The binder covered a surface of a SnoaL-like domain-containing protein where helices, strands and loops come together, mixing aliphatic and aromatic side chains with charged ones.

Target sequence: MASALPKPIAAYVEANAQLDVDGMLKPFAADAVLSDNGKRHEGHAELRTLFEDEVIAVKAIFTPDAVRHEDGQVVVEGPAHGDFKGSPIRFTYRFTLENDAIKALEITL

The binder was a 121-residue nanobody (VHH), numbered here sequentially along the chain and not by an antibody scheme.

Starting sequence: QLQLVESGGGLVQAGGSMRLSCAASGTIIPYNMGWHRQAPGKQRELVARIDSLGTTYDDSVKGRFTISRDNTKNTVYLQMNSLKVEDTAVYYCAAGKQKIFSPLDDGPDYWGQGTQVTVSS

All structures and changes in binding came from computational prediction and its scoring of the interface, with nothing measured experimentally.

## Design 1

Three swaps were made in the starting nanobody: L to M at position 53 in CDR2, and I to S at position 100 and L to W at position 104 in CDR3. The result was inferior by the score. Neither sequence could be placed reliably on the target, so contacts offered no explanation. The start remained the working design.

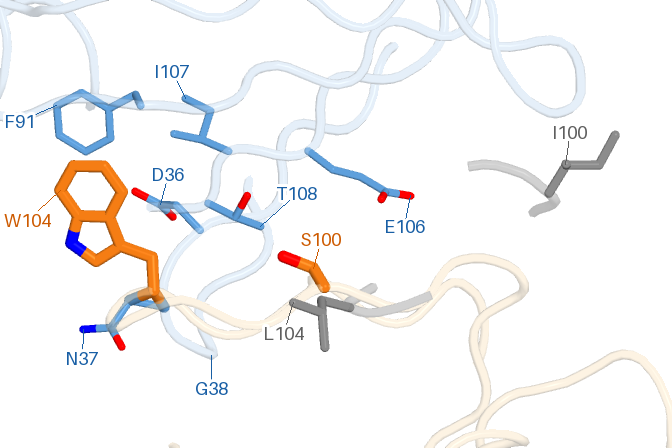
Positions 100 (I to S) and 104 (L to W) near target D36, F91 and I107, with the old binder overlaid on the new pose, old side chains gray, new ones orange and target residues blue. Throughout, dashed lines are the polar contacts of just the one model drawn; the text goes by what most predictions agree on, which may be fewer bonds.

## Design 2

Swapping S to Q at position 102, in CDR3, was predicted to tighten binding greatly, and this became the working design. The previously uncertain placement gave way to a defined one, with Q102 lying against target K85 and their backbones hydrogen bonded. Serine could form that bond too, so the longer side chain may have helped through packing or loop shape.

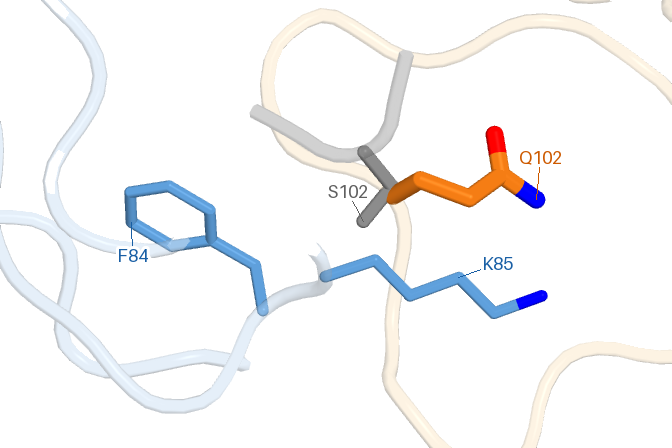
S to Q at position 102, beside target F84 and K85.

## Design 3

S to R at position 52, in CDR2, was far superior by the score and joined Q102 in the working design. Serine had only grazed target L109. Arginine rested against it and formed a salt bridge with target D36, while binder Q98 gained a hydrogen bond to target N37. A positive charge long enough to reach the acidic strand residue probably explained the gain.

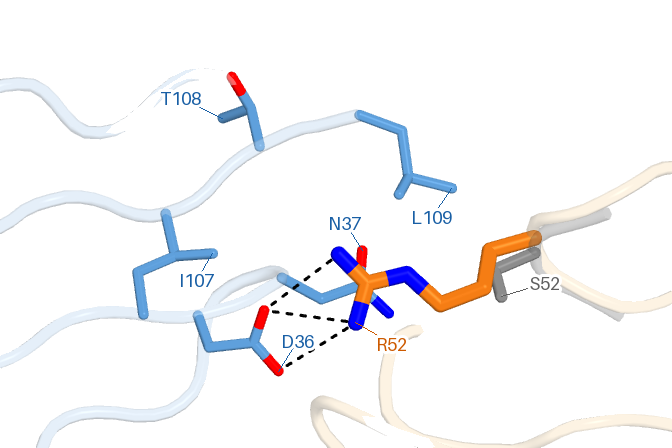
S to R at position 52, with target D36, N37 and L109.

## Design 4

Q to I at position 98, in CDR3, left predicted binding about the same and was not kept. Packing replaced the hydrogen bond to target N37, and the backbone hydrogen bond to target K39 survived. The glutamine's polar contact therefore seemed replaceable.

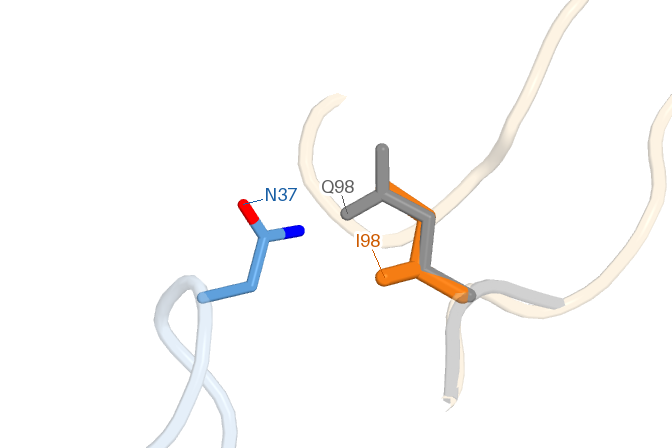
Q to I at position 98, next to target N37.

## Design 5

This design combined I to T at position 29 in CDR1 with K to G at position 99 and L to P at position 104 in CDR3. It was predicted to bind much more weakly and was dropped. Position 29 stayed marginal to the interface. Glycine gave up the lysine's packing against target E54, proline only brushed the target loop where leucine had covered D83, F84 and K85, and binder Q98 lost its bond to target N37. The swaps' separate costs could not be read from this design.

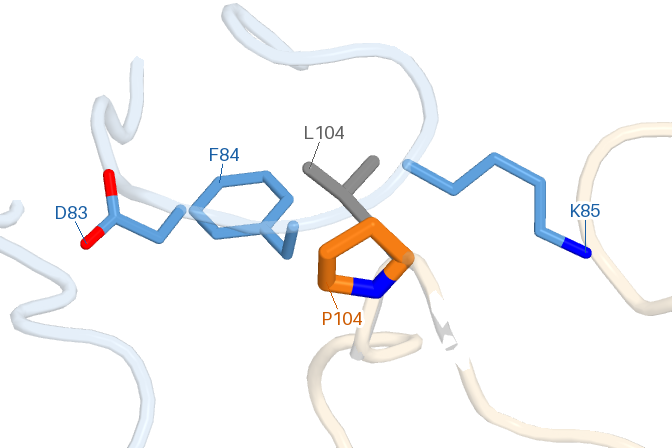
L to P at position 104, by target D83, F84 and K85.

## Design 6

With F to V at position 101, in CDR3, the binder was inferior by the score, so phenylalanine stayed. Its ring had occupied a hydrophobic pocket formed by target V55, V58, A60, A80, F84 and F91. Valine retained only F84 and F91, and was presumably too small to fill the space.

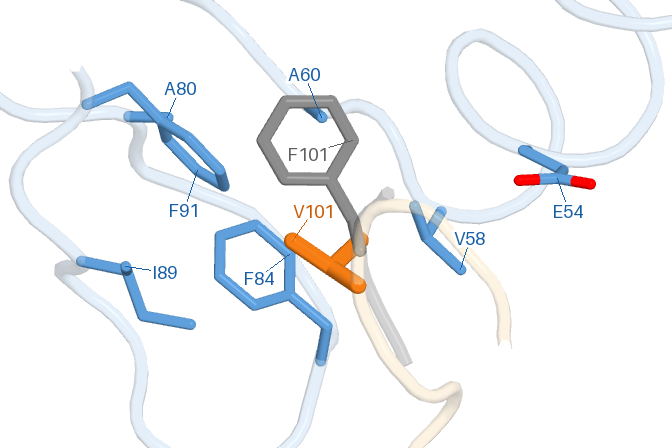
F to V at position 101, among target V58, A60, A80, F84 and F91.

## Design 7

P to T at position 103, in CDR3, weakened predicted binding and was set aside. Proline had sat against V58 on a target helix, whereas threonine hardly reached it, and binder L104 lost its packing with target F84. The rigid ring may have both supplied a nonpolar contact and positioned its neighbor.

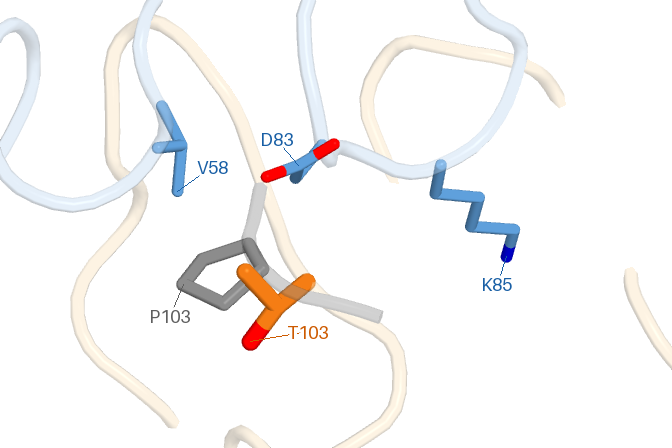
P to T at position 103, with target V58, D83 and K85.

## Design 8

P to V at position 30 in CDR1 came with I to H at position 100 and L to I at position 104. The combination was far inferior by the score and was not kept. Valine still met target K39, but I104 retained only target K85. I100 had lain against target D36, L50 and I107; histidine left I107 and hydrogen bonded to target D36 and H41. The binder shifted, drawing its F101 away from target V58 and A60. The new bonds apparently did not repay the disturbed packing, though no single swap could be blamed.

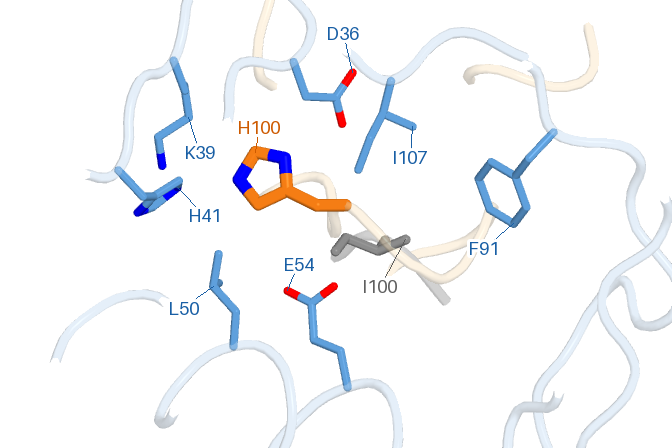
I to H at position 100, near target D36, K39, H41, L50 and E54.

## Design 9

Changing F to I at position 101 gave much weaker predicted binding, and the working design stood. The binder no longer had a dependable placement, so its new contacts were unknown. As with valine, a branched aliphatic side chain seemed a poor substitute for a ring in the pocket.

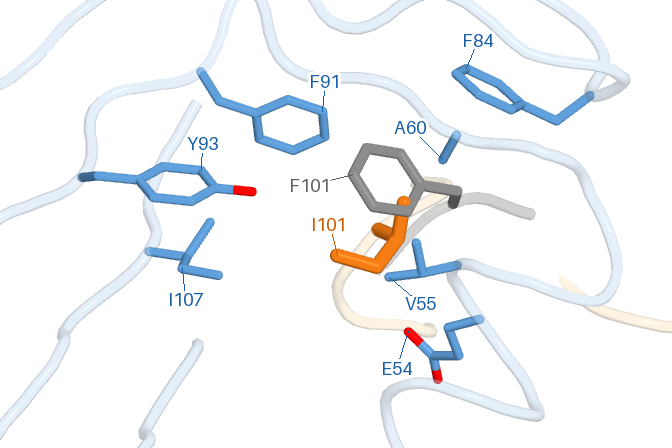
F to I at position 101, with target V55, A60, F84 and F91.

## Design 10

I to R at position 100 was far inferior by the score and was discarded. Arginine gained a salt bridge with target D36 and a hydrogen bond to target Y93, but lost isoleucine's contact with target L50 and backbone hydrogen bond to target E54. Burying a charge in this partly nonpolar spot may have been costly, especially as binder R52 already paired with D36.

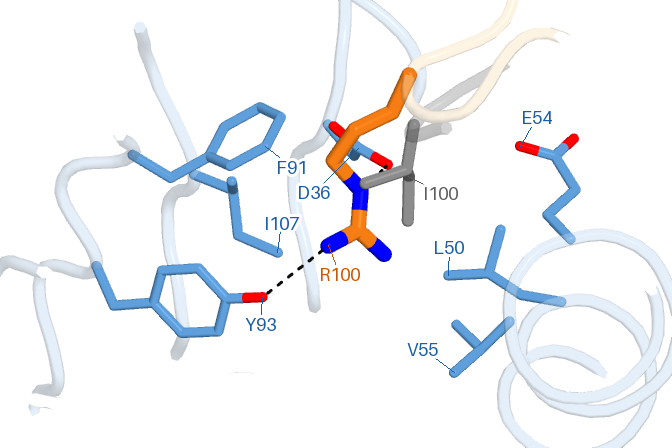
I to R at position 100, amid target D36, L50, E54, Y93 and I107.

## Design 11

The swaps were R to D at position 49 in CDR2, F to V at position 101 and Q to F at position 102. Predicted binding fell sharply, and none was kept. Removing R49 eliminated a like charge near target K85, but the variant could not be positioned with confidence. V101 had already been unfavorable alone, and the other swaps' effects remained unresolved.

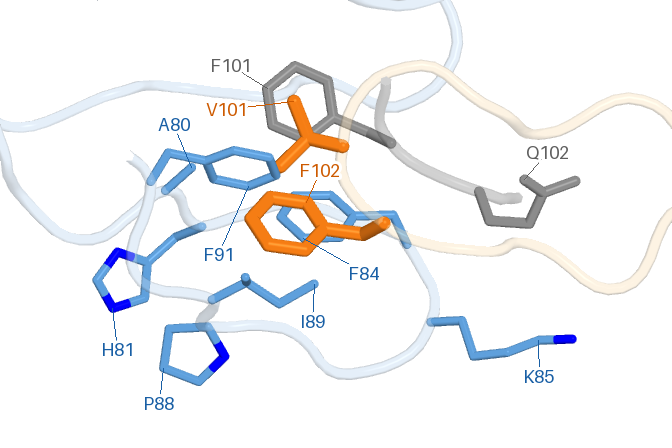
Positions 101 (F to V) and 102 (Q to F), overlaid on the earlier design's pose near target F84, K85 and F91.

## Design 12

The binder with D to W at position 51, in CDR2, was predicted to bind more weakly, so aspartate stayed. Aspartate had scarcely met target K85. Tryptophan pressed against it, and binder Q102 and D106 gained contacts with it too. These additions did not explain the decline, although losing a negative charge near that lysine may have mattered.

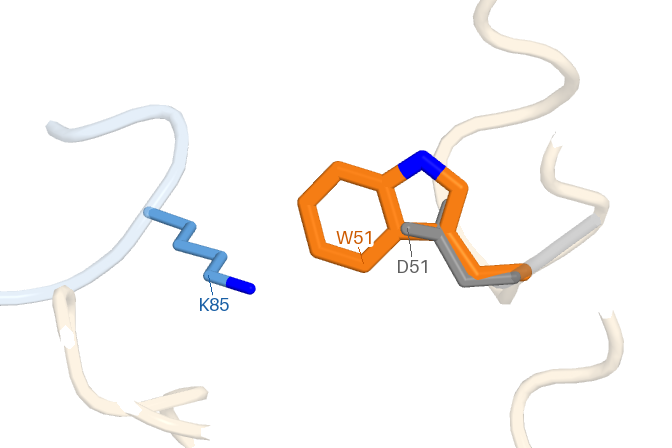
D to W at position 51, beside target K85.

## Design 13

On its own, L to P at position 104 was roughly level by the score and was not adopted. Proline kept the packing with target F84 while giving up D83 and K85. That tolerance suggested that the loss in design 5 came from its other swaps or from the combination.

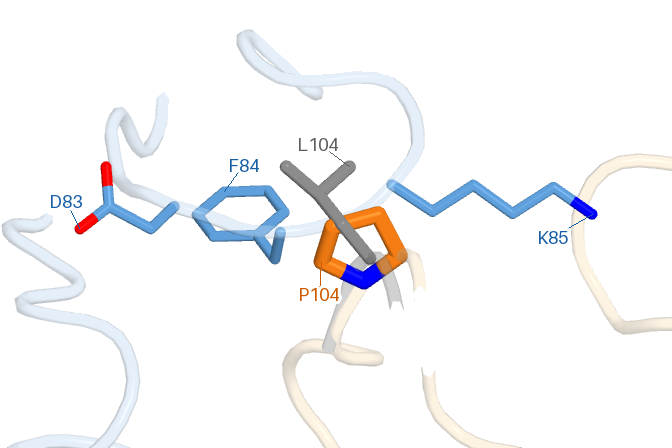
L to P at position 104, facing target D83, F84 and K85.

## Design 14

R to L at position 52, L to F at position 53 and K to D at position 99 were made together. The variant was far inferior by the score and was dropped. No reliable complex emerged. The swaps removed the salt bridge to target D36, altered a contact with target K85 and I89, and put an acid where lysine had met target E54; any of these could have contributed.

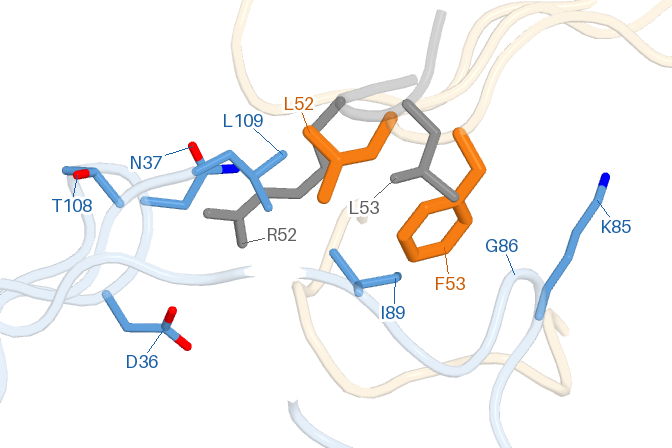
Positions 52 (R to L) and 53 (L to F), with target D36, K85, I89 and L109.

## Design 15

R to D at position 52 greatly weakened predicted binding, and arginine was retained. Aspartate only skimmed target N37 and L109, the salt bridge to target D36 vanished, and binder Q98 lost its bond to N37. Like serine, it lacked the reach and positive charge that this site seemed to favor.

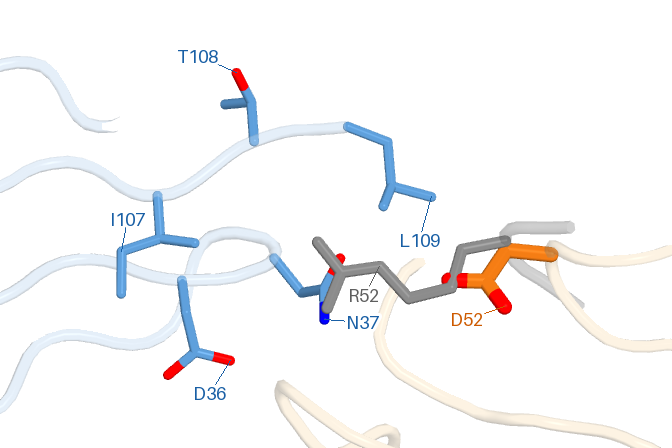
R to D at position 52, near target D36, N37 and L109.

## Design 16

P to F at position 30, G to E at position 96 in CDR3 and F to Y at position 101 were combined. The result was superior by the score and became the working design. Tyrosine preserved phenylalanine's pocket contacts and added a hydrogen bond to target Y93. F30 extended proline's contact with target K39 to G38, while E96, like glycine, made no persistent contact. Binder R52 moved its packing from target L109 to N37, and binder Q98 lost its backbone bond to K39. Either ring could plausibly have helped, but no swap was tested alone.

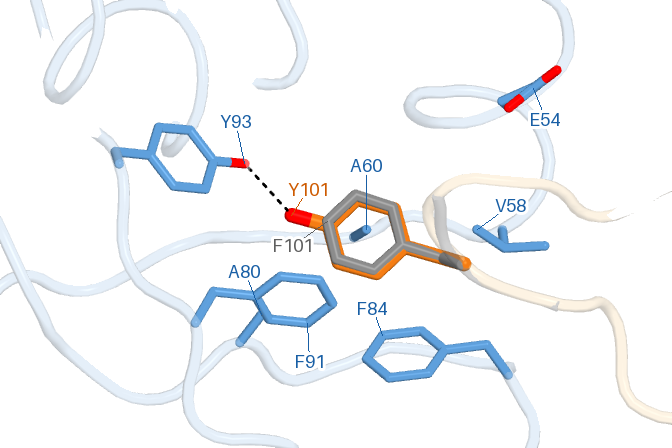
F to Y at position 101, among target V58, F84, F91 and Y93.

## The final design and the target's preferences

Design 16 was the best overall, with a confidently modelled interface and far tighter predicted binding than the start. It carried F30, R52, E96, Y101 and Q102.

Final sequence: QLQLVESGGGLVQAGGSMRLSCAASGTIIFYNMGWHRQAPGKQRELVARIDRLGTTYDDSVKGRFTISRDNTKNTVYLQMNSLKVEDTAVYYCAAEKQKIYQPLDDGPDYWGQGTQVTVSS

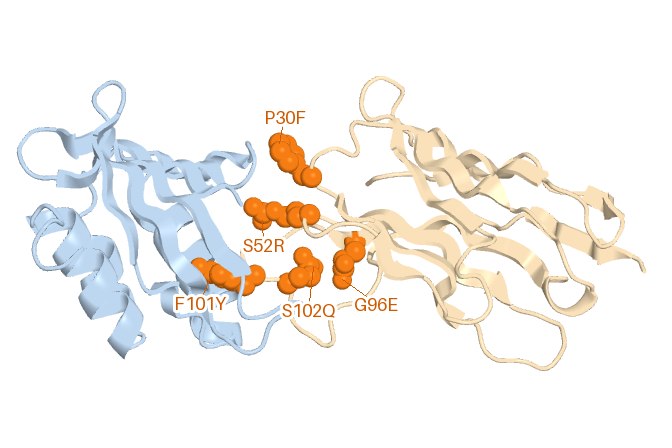
The final complex, with the target pale blue, the binder pale orange and side chains that differ from the start as orange spheres.

The predictions favored an interface built around CDR3: an aromatic ring at binder position 101 in the hydrophobic pocket, nonpolar isoleucine at 100, glutamine at 102 alongside target K85, and proline at 103 against target V58. In CDR2 they favored arginine at 52, paired with target D36, and aspartate over tryptophan at 51. Support for binder F30, E96 and K99, and for tyrosine over phenylalanine at 101, came only from combined swaps. Position 98 tolerated isoleucine and position 104 proline.

The predictions argued against smaller aliphatic residues at 101, a short or acidic residue at 52, arginine at 100 and threonine at 103. Extra hydrogen bonds or salt bridges did not improve predicted binding when the original fit at position 100 was lost.